# Designing a minibinder for a Rhodococcus HxlR family regulator

The target was an HxlR family transcriptional regulator from Rhodococcus.

Target sequence: MAQEGTSKSVDYLQGTDQVTADCCHGGRDAYQWDSREDCEVRQILDRIADKWSLLVIALLDERTLRFGELRREIDGISTRMLTVTLRNLERDGVVQRRMYPEIPPRVEYKLSPLGTTLLSTIQSLVTWTEQHRGAIAQARELFDASTSDVS

Starting minibinder: PRIFNEEDLEFFDRRFADDFSPEDRAYVRSLLQRYKRASEDDPEAVALFDAAIDAVERGEDIDDPLHVLILYLFN

Folding the sequences together gives this model.
């Protein structure tokens, strides 16, 4: 009882449930999580860091939109960039595409169930930013003042 | 295969929502027809170019047809 259970438990307690097999739960030893091309968690974090992806996800909140509608609501995005953004989000399972072979063709996008859960996380980040806008602005003013040659 | 260059894509981004002149519309149509001829051995691409050209001739927004073209030709 004590010996075999303790020994096996110690092996499995290295990282919770061997989460070291998780591509993003590595220590600094043999794990190079940022060098793994197939790490899904890193790929999703890249989407969050991409402003075009964030805007698309937010615009699809409880809506199904045509490509042209999305493009018109995102100032400054090109047709190519929106196409790439939507393709990446579709590949990640965040949006669902519907194509209707009409004349002219019509393509619609909506959030998947997974995308809806991601939107909730994004909304929490936006809320944090809104709540700390003043502190962020103050920090930026102090930084900009500290880079002045006269000071 | 890359069929659209960046300058042509940027021009498409100024679509009819920005009040394209008849000259702009004629230019877009001729551009689409040139790319259509470059794809003449691919009937699916030809059909997609024709849909975009029809939208231009009707004064309609070409964002949807152009998006489908990029999806098809880019992959």
């Amino acid at each position: 009882m004590a010996q075999e259970g303790t020994s096996k438990s110690v092996d499995y307690l290295q990282g919770t449930d061997q989460v070291t097999a998780d591509c993003c739960h590595g220590g600094r030893d043999a794990y190079q999580w940022d060098s793994r091309e197939d790490c899904e968690v890193r790929q999703i974090l890249d989407r969050i860091a991409d402003k075009w992806s964030l805007l698309v996800i937010a615009l699809l909140d409880e809506r199904t939109l045509r490509f042209g509608e999305l493009r018109r609501e995102i100032d400054g995005i090109s047709t190519r960039m929106l196409t790439v953004t939507l393709r990446n989000l579709e590949r990640d399972g965040v949006v669902q595409r519907r194509m209707y072979p009409e004349i002219p063709p019509r393509v619609e996008y909506k959030l998947s169930p997974l995308g809806t859960t991601l939107l909730s996380t994004i909304q929490s980040l936006v809320t944090w930013t809104e709540q700390h806008r003043g502190a962020i602005a103050q920090a930026r003013e102090l930084f900009d003042a500290s880079t002045s040659d006269v000071s | 295969p890359r069929i659209f260059n960046e300058e042509d894509l940027e021009f498409f981004d100024r679509r009819f929502a920005d009040d394209f002149s008849p000259e702009d519309r004629a230019y877009v149509r001729s551009l689409l027809q040139r790319y259509k001829r470059a794809s003449e051995d691919d009937p699916e691409a030809v059909a997609l170019f024709d849909a975009a050209i029809d939208a231009v001739e009707r004064g309609e927004d070409i964002d949807d047809p152009l998006h489908v073209l990029i999806l098809y030709l880019f992959n």

Every structure and binding change described here came from a computational model, and none was observed in an experiment.

1. A51T and L71F, applied together, yielded a looser predicted binder than the starting design. On the binder, Ala51 in helix 3 had rested against the target's Pro105, and Leu71 in helix 4 against its Thr83 and Arg97. The mutant could not be placed reliably on the target. Both new side chains were bulkier, so crowding at either site was plausible.

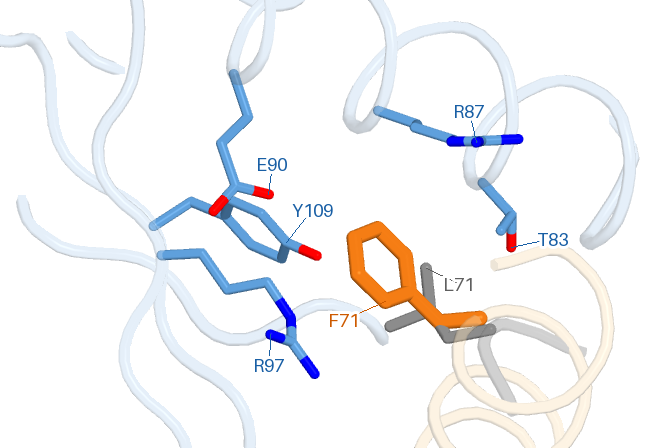
L71F near the target's Thr83, Arg97 and Tyr109, with the old side chain gray, the new one orange and target residues blue. Dashes in these pictures mark polar contacts in a single prediction; a bond that most other predictions lack is treated as absent in the text.

2. With R58V and H67S in place, predicted binding fell sharply. The binder's Arg58 had only grazed the target's Pro104, but His67 had nestled against the target's Phe67, Thr83, Val107 and Tyr109, hydrogen bonding to both hydroxyl groups. No convincing complex emerged. Serine is too short to do all that, making H67S the likelier cause.

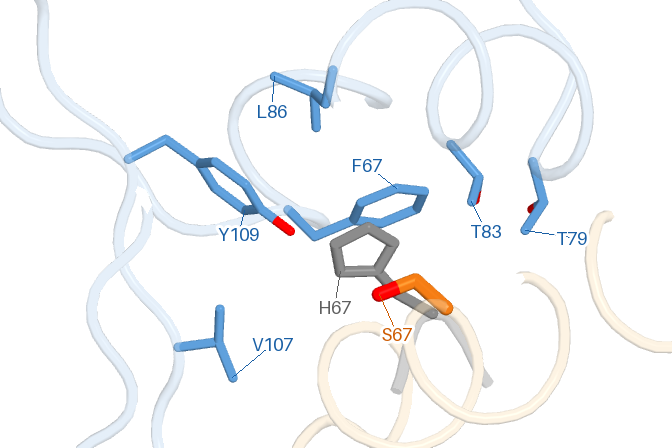
H67S among the target's Phe67, Thr83, Val107 and Tyr109.

3. For I70L, the predicted verdict was a gain. Ile70, in the binder's helix 4, had touched only the target's Thr83, whereas leucine reached Thr79 and Arg80 as well. Leucine branches farther from the backbone and suits helices well, which may have helped it cover this patch. The mutant became the running best.

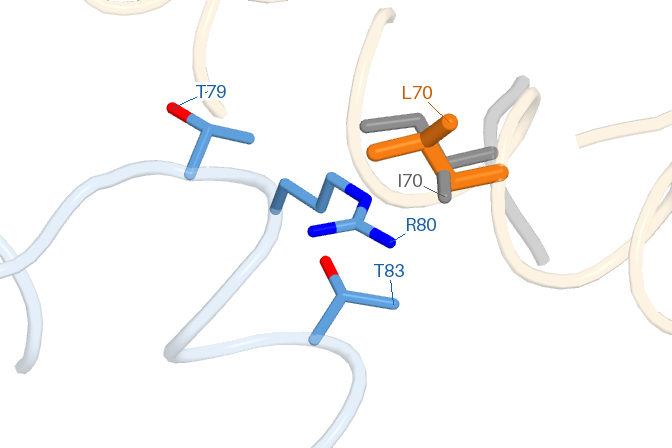
I70L beside the target's Thr79, Arg80 and Thr83.

4. Versus the running best, the mutant with P1F and D64M was probably a far weaker binder. The binder's Pro1 had made no lasting contact, while Asp64 in helix 4 had formed a salt bridge with the target's Arg66 and a hydrogen bond to its Gly68 backbone. The model found no dependable placement, perhaps because uncharged methionine could not replace those polar links.

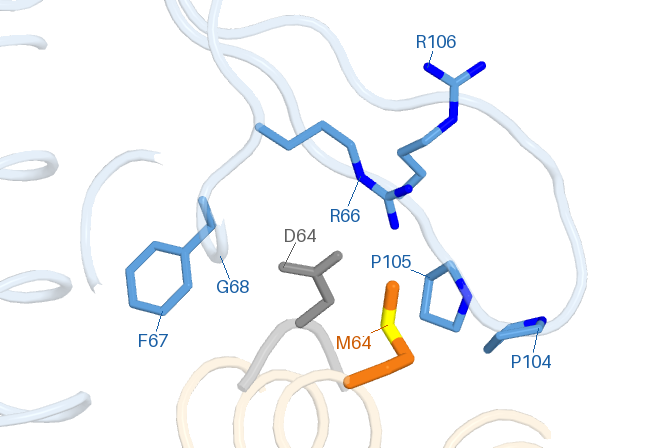
D64M, overlaid on the earlier pose, near the target's Arg66, Phe67 and Gly68.

5. F16P was expected to leave binding about as it was. Phe16, in a binder loop, had had no consistent contact, and proline only brushed the target's Arg71. The binder's Arg15 also no longer sat near that arginine, but any relief of charge repulsion brought no clear benefit. The substitution was not kept.

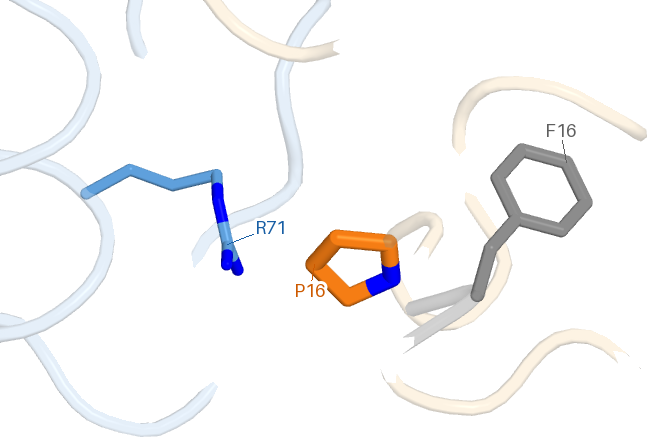
F16P near the target's Arg71, with the old binder overlaid on the new pose.

6. When introduced together, H67F and F74L severely impaired predicted binding. The binder's Phe74, in helix 4, had lain against the target's Thr83, Val84 and Arg87, and the mutant's binding position was uncertain. Phenylalanine at 67 kept a ring but could not make histidine's hydrogen bonds to the target's Thr83 and Tyr109. That was a plausible cause, though the smaller residue at 74 may have contributed.

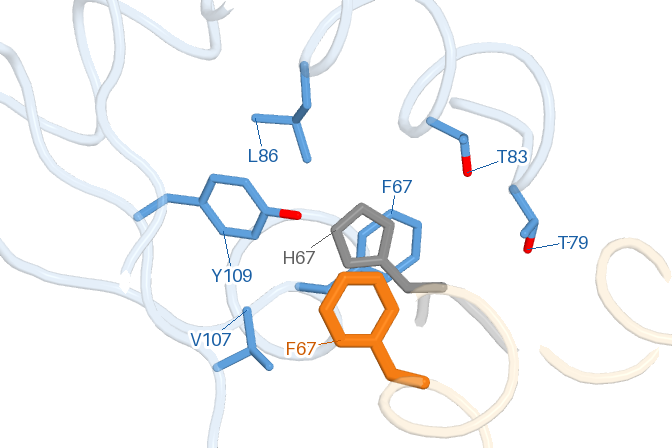
H67F among the target's Phe67, Thr83, Val107 and Tyr109.

7. A17G yielded a binder predicted to be roughly equivalent to the running best. Neither alanine nor glycine at this loop position held a contact with the target, so removing the methyl group apparently mattered little. Ala17 stayed.

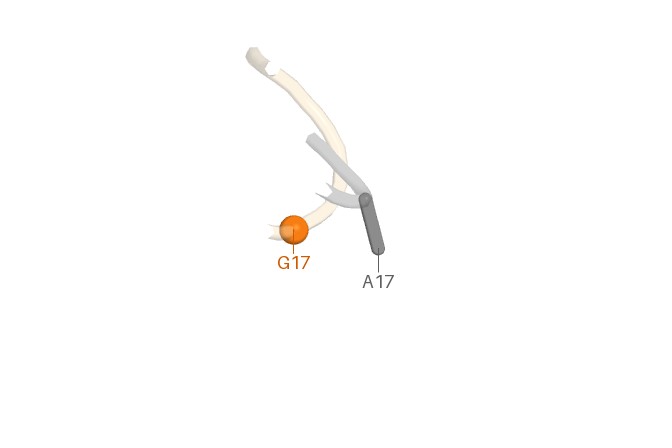
A17G, with no target residue close enough to be drawn.

8. With D64Y and L71F in place, computed binding dropped steeply, and no trustworthy complex was found. Tyrosine removed the binder's negative charge facing the target's Arg66, while phenylalanine put a rigid ring where leucine had fitted against the target's Thr83 and Arg97. The drop was larger than when L71F accompanied A51T, which hinted that Asp64 mattered.

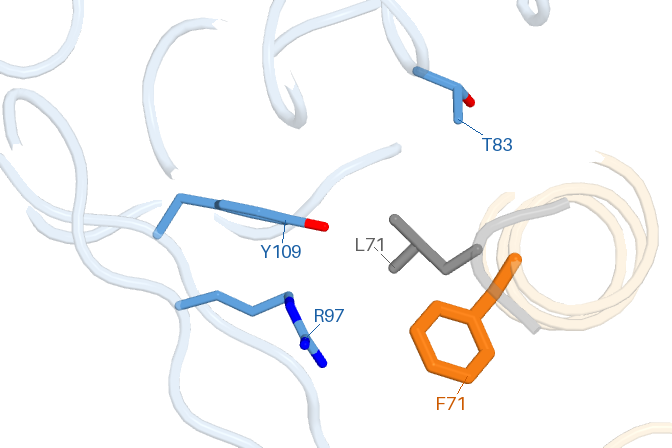
L71F beside the target's Thr83, Arg97 and Tyr109.

9. The model's verdict on R15Y was a heavy loss. Arg15, in the binder's helix 1, had sat near the target's Arg71, so removing its positive charge might have looked helpful. Yet the mutant had no reliable bound arrangement. The contacts did not explain this; the arginine may have supported the binder's own fold, or the ring may have fitted poorly.

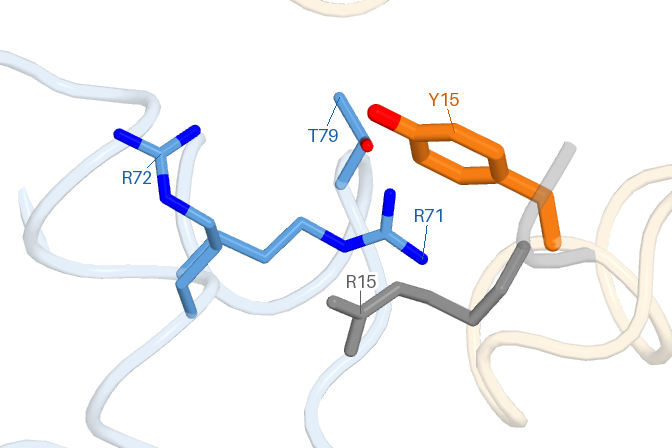
R15Y, overlaid on the earlier pose, near the target's Arg71, Arg72 and Thr79.

10. Compared with the running best, the R15F and A51Y mutant was probably a much weaker binder, and its placement was again unresolved. An aromatic residue at binder position 15 had already been costly alone. Tyrosine at 51 may have added crowding where the small alanine now met the target's Pro104.

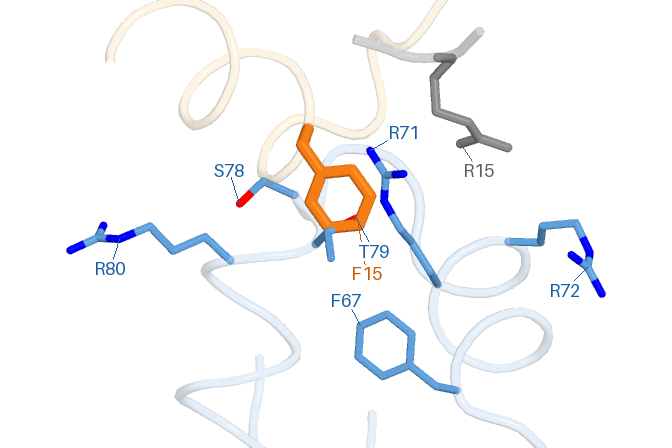
R15F, overlaid on the earlier pose, near the target's Arg71, Arg72 and Thr79.

11. E60Q was expected to make little difference to binding. This binder loop position had no persistent target contact as either glutamate or glutamine, so its charge seemed dispensable. Elsewhere, the binder's Asp13 gained a hydrogen bond to the target's Ser78, without evident benefit. The running best stood.

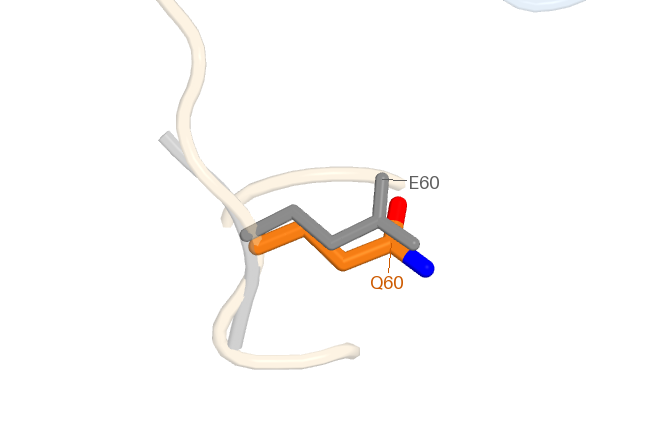
E60Q, with no target residue near enough to show.

12. Introducing L48A and F74Q impaired modelled binding. Binder position 48 skimmed the target's Pro105 both before and after. Glutamine at 74 gave up phenylalanine's packing on the target's Thr83 and Val84 and scarcely reached Arg87. The binder's Val68 and Leu71 also lost contact with the target's Pro105 and Thr83, respectively. Although Ala55 newly met the target's Pro104 and Arg15 moved clear of its Arg71, the looser seating of helix 4 may have outweighed both.

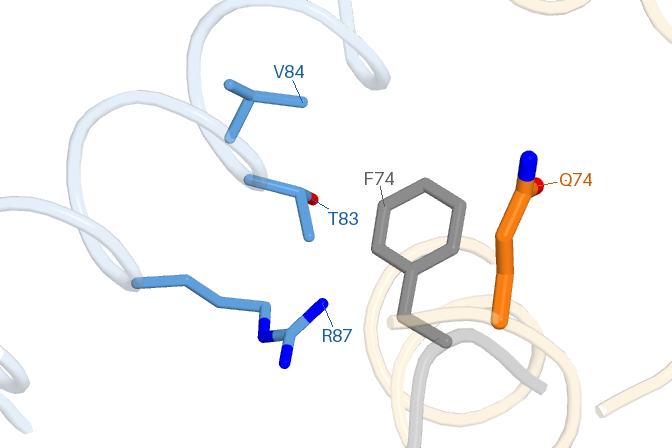
F74Q beside the target's Thr83, Val84 and Arg87.

13. D13H and D64T yielded a far looser predicted binder, with no credible position on the target. The binder's Asp13, in helix 1, had touched the target's Ser78 and hydrogen bonded to its Arg71 through a backbone atom. Threonine at 64 could not preserve the salt bridge to the target's Arg66. Removing two negative charges opposite an arginine-rich surface probably hurt, though their shares could not be separated.

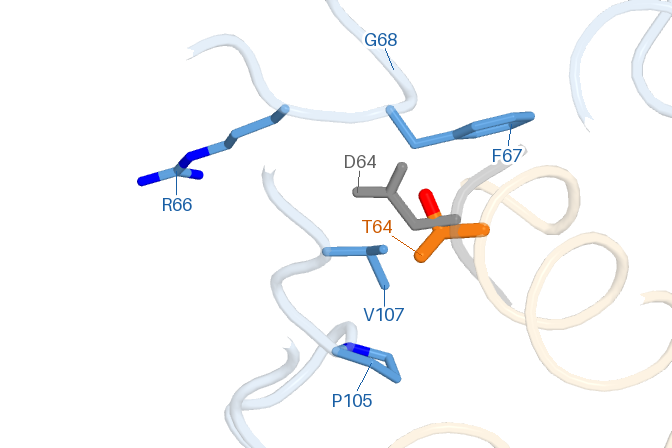
D64T near the target's Arg66, Phe67 and Gly68.

14. With P65A and F74M in place, predicted binding rose. Alanine at binder position 65 kept proline's contact with the target's Pro104. Methionine at 74 packed against the target's Arg87 but no longer against Thr83 or Val84, so the contacts alone did not explain the gain. Alanine may have eased the start of helix 4, or flexible methionine may have settled more comfortably along the arginine. Both substitutions entered the running best.

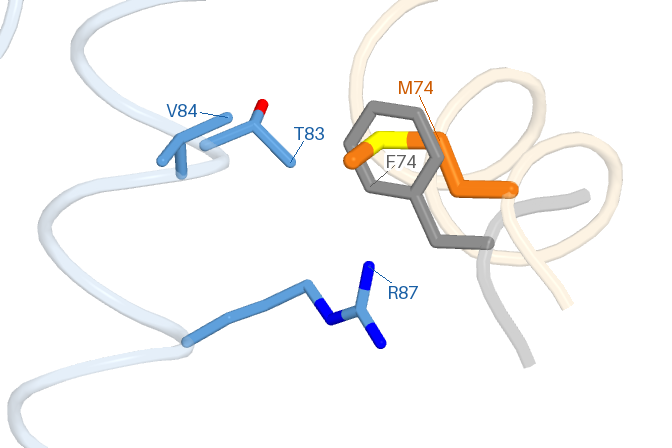
F74M beside the target's Thr83, Val84 and Arg87.

15. For D13V with H67W, the computed verdict was a large loss. The binder's Asp13 had by now formed a salt bridge with the target's Arg80, which valine could not maintain. Tryptophan was probably too large to reproduce His67's fit and hydrogen bonds between the target's Thr83 and Tyr109. Either change could have explained why no well-defined complex appeared.

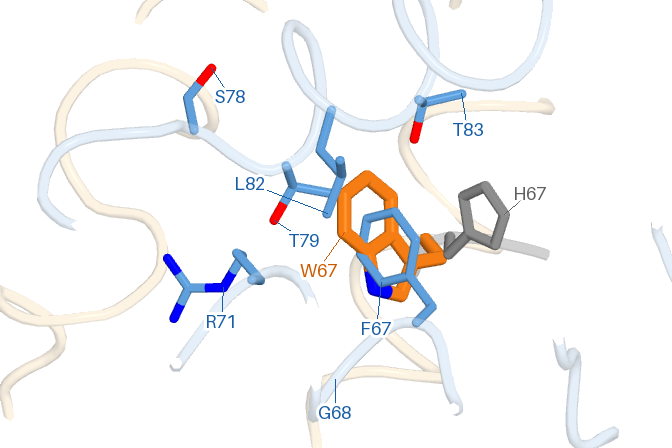
H67W, overlaid on the earlier pose, near the target's Phe67, Thr79 and Thr83.

16. Next to the running best, the L71K and M74Y mutant was probably far weaker, and the model could not seat it with confidence. The binder's Leu71 had packed against the target's Thr83, Arg87 and Arg97, so lysine brought a positive charge toward two arginines. Tyrosine also replaced the pliable Met74 with a stiff ring beside the target's Arg87. Repulsion and poor fit were both plausible.

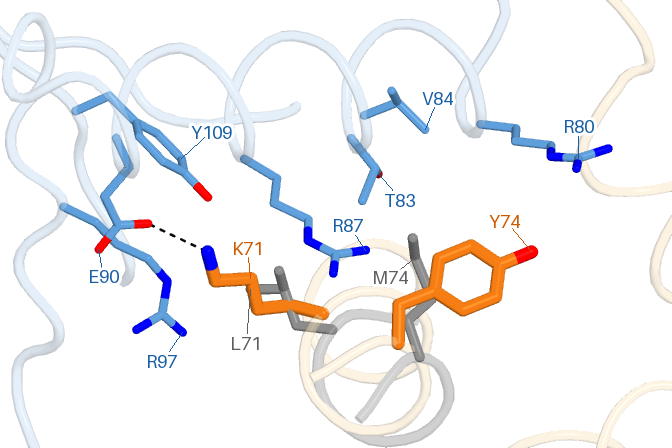
L71K and M74Y near the target's Thr83, Arg87 and Arg97.

17. V28A with L66Y was expected to improve binding. Position 28, in the binder's helix 2, had no regular target contact before or after. In helix 4, Leu66 had by this stage only just reached the target's Thr79, whereas the longer tyrosine packed against it. That made L66Y the more likely contributor, though it was never tested alone. The pair was carried forward.

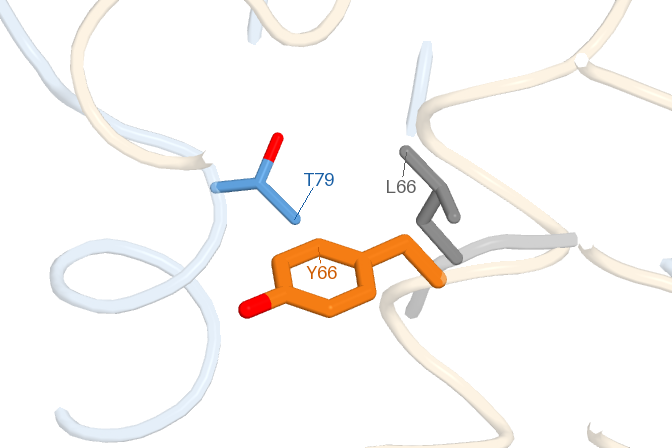
L66Y beside the target's Thr79.

18. When introduced into this binder, D61V and H67S greatly impaired predicted binding and left the bound position in doubt. Asp61, in the loop before helix 4, had formed a salt bridge with the target's Arg66 and touched its Pro104. Valine removed that charge, while serine again stripped away the histidine ring that had packed against the target's Phe67, Val107 and Tyr109. Both losses may have counted.

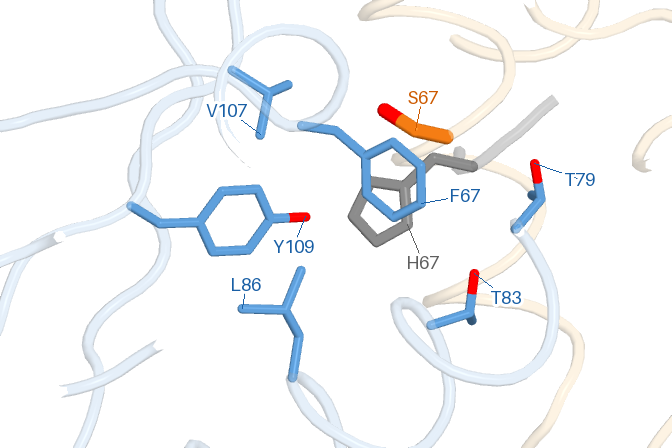
H67S among the target's Phe67, Thr83, Val107 and Tyr109.

The best design overall was mutant 17, carrying V28A, P65A, L66Y, I70L and F74M. It was predicted to bind far better than the starting design, with a confidently modelled interface.

Final sequence: PRIFNEEDLEFFDRRFADDFSPEDRAYARSLLQRYKRASEDDPEAVALFDAAIDAVERGEDIDDAYHVLLLYLMN

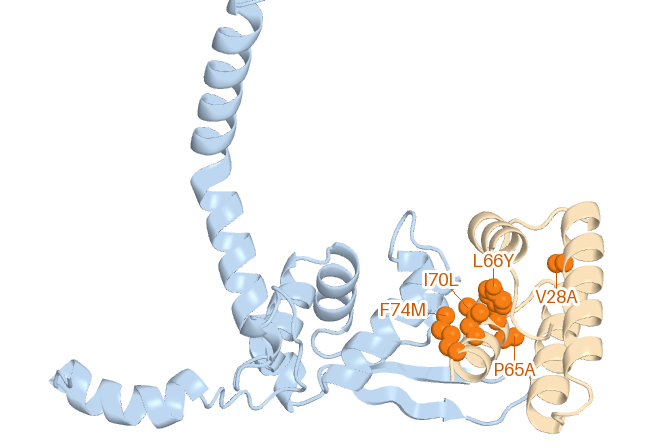
The final complex, with the target pale blue, the binder pale orange and the side chains that differ from the start as orange spheres.

For this target, the predictions favored a binder anchored by helix 4, with histidine at position 67 packing against the target's Phe67 and Val107 and hydrogen bonding to its Thr83 and Tyr109. Around it, they favored moderate-sized nonpolar side chains: Val68 against the target's Met99 and Pro105, Leu70 against Arg80 and Thr83, Leu71 against Thr83 and Arg97, and Met74 against Arg87. There was room for tyrosine at binder position 66, over the target's Thr79, while a small alanine remained at 51, by the target's Pro105. Of the gains, only I70L was isolated.

The modelled interface also relied on acidic binder residues facing target arginines: Glu6 and Asp13 for Arg80, Asp61 and Asp64 for Arg66, and Asp63 for Arg71. The predictions argued against replacing the binder's His67 or its aspartates at 13, 61 and 64, enlarging Ala51, putting phenylalanine or lysine at 71, or using glutamine at 74, although all that evidence came from paired substitutions. They also disfavored aromatic residues in place of the binder's Arg15, despite its closeness to a like charge.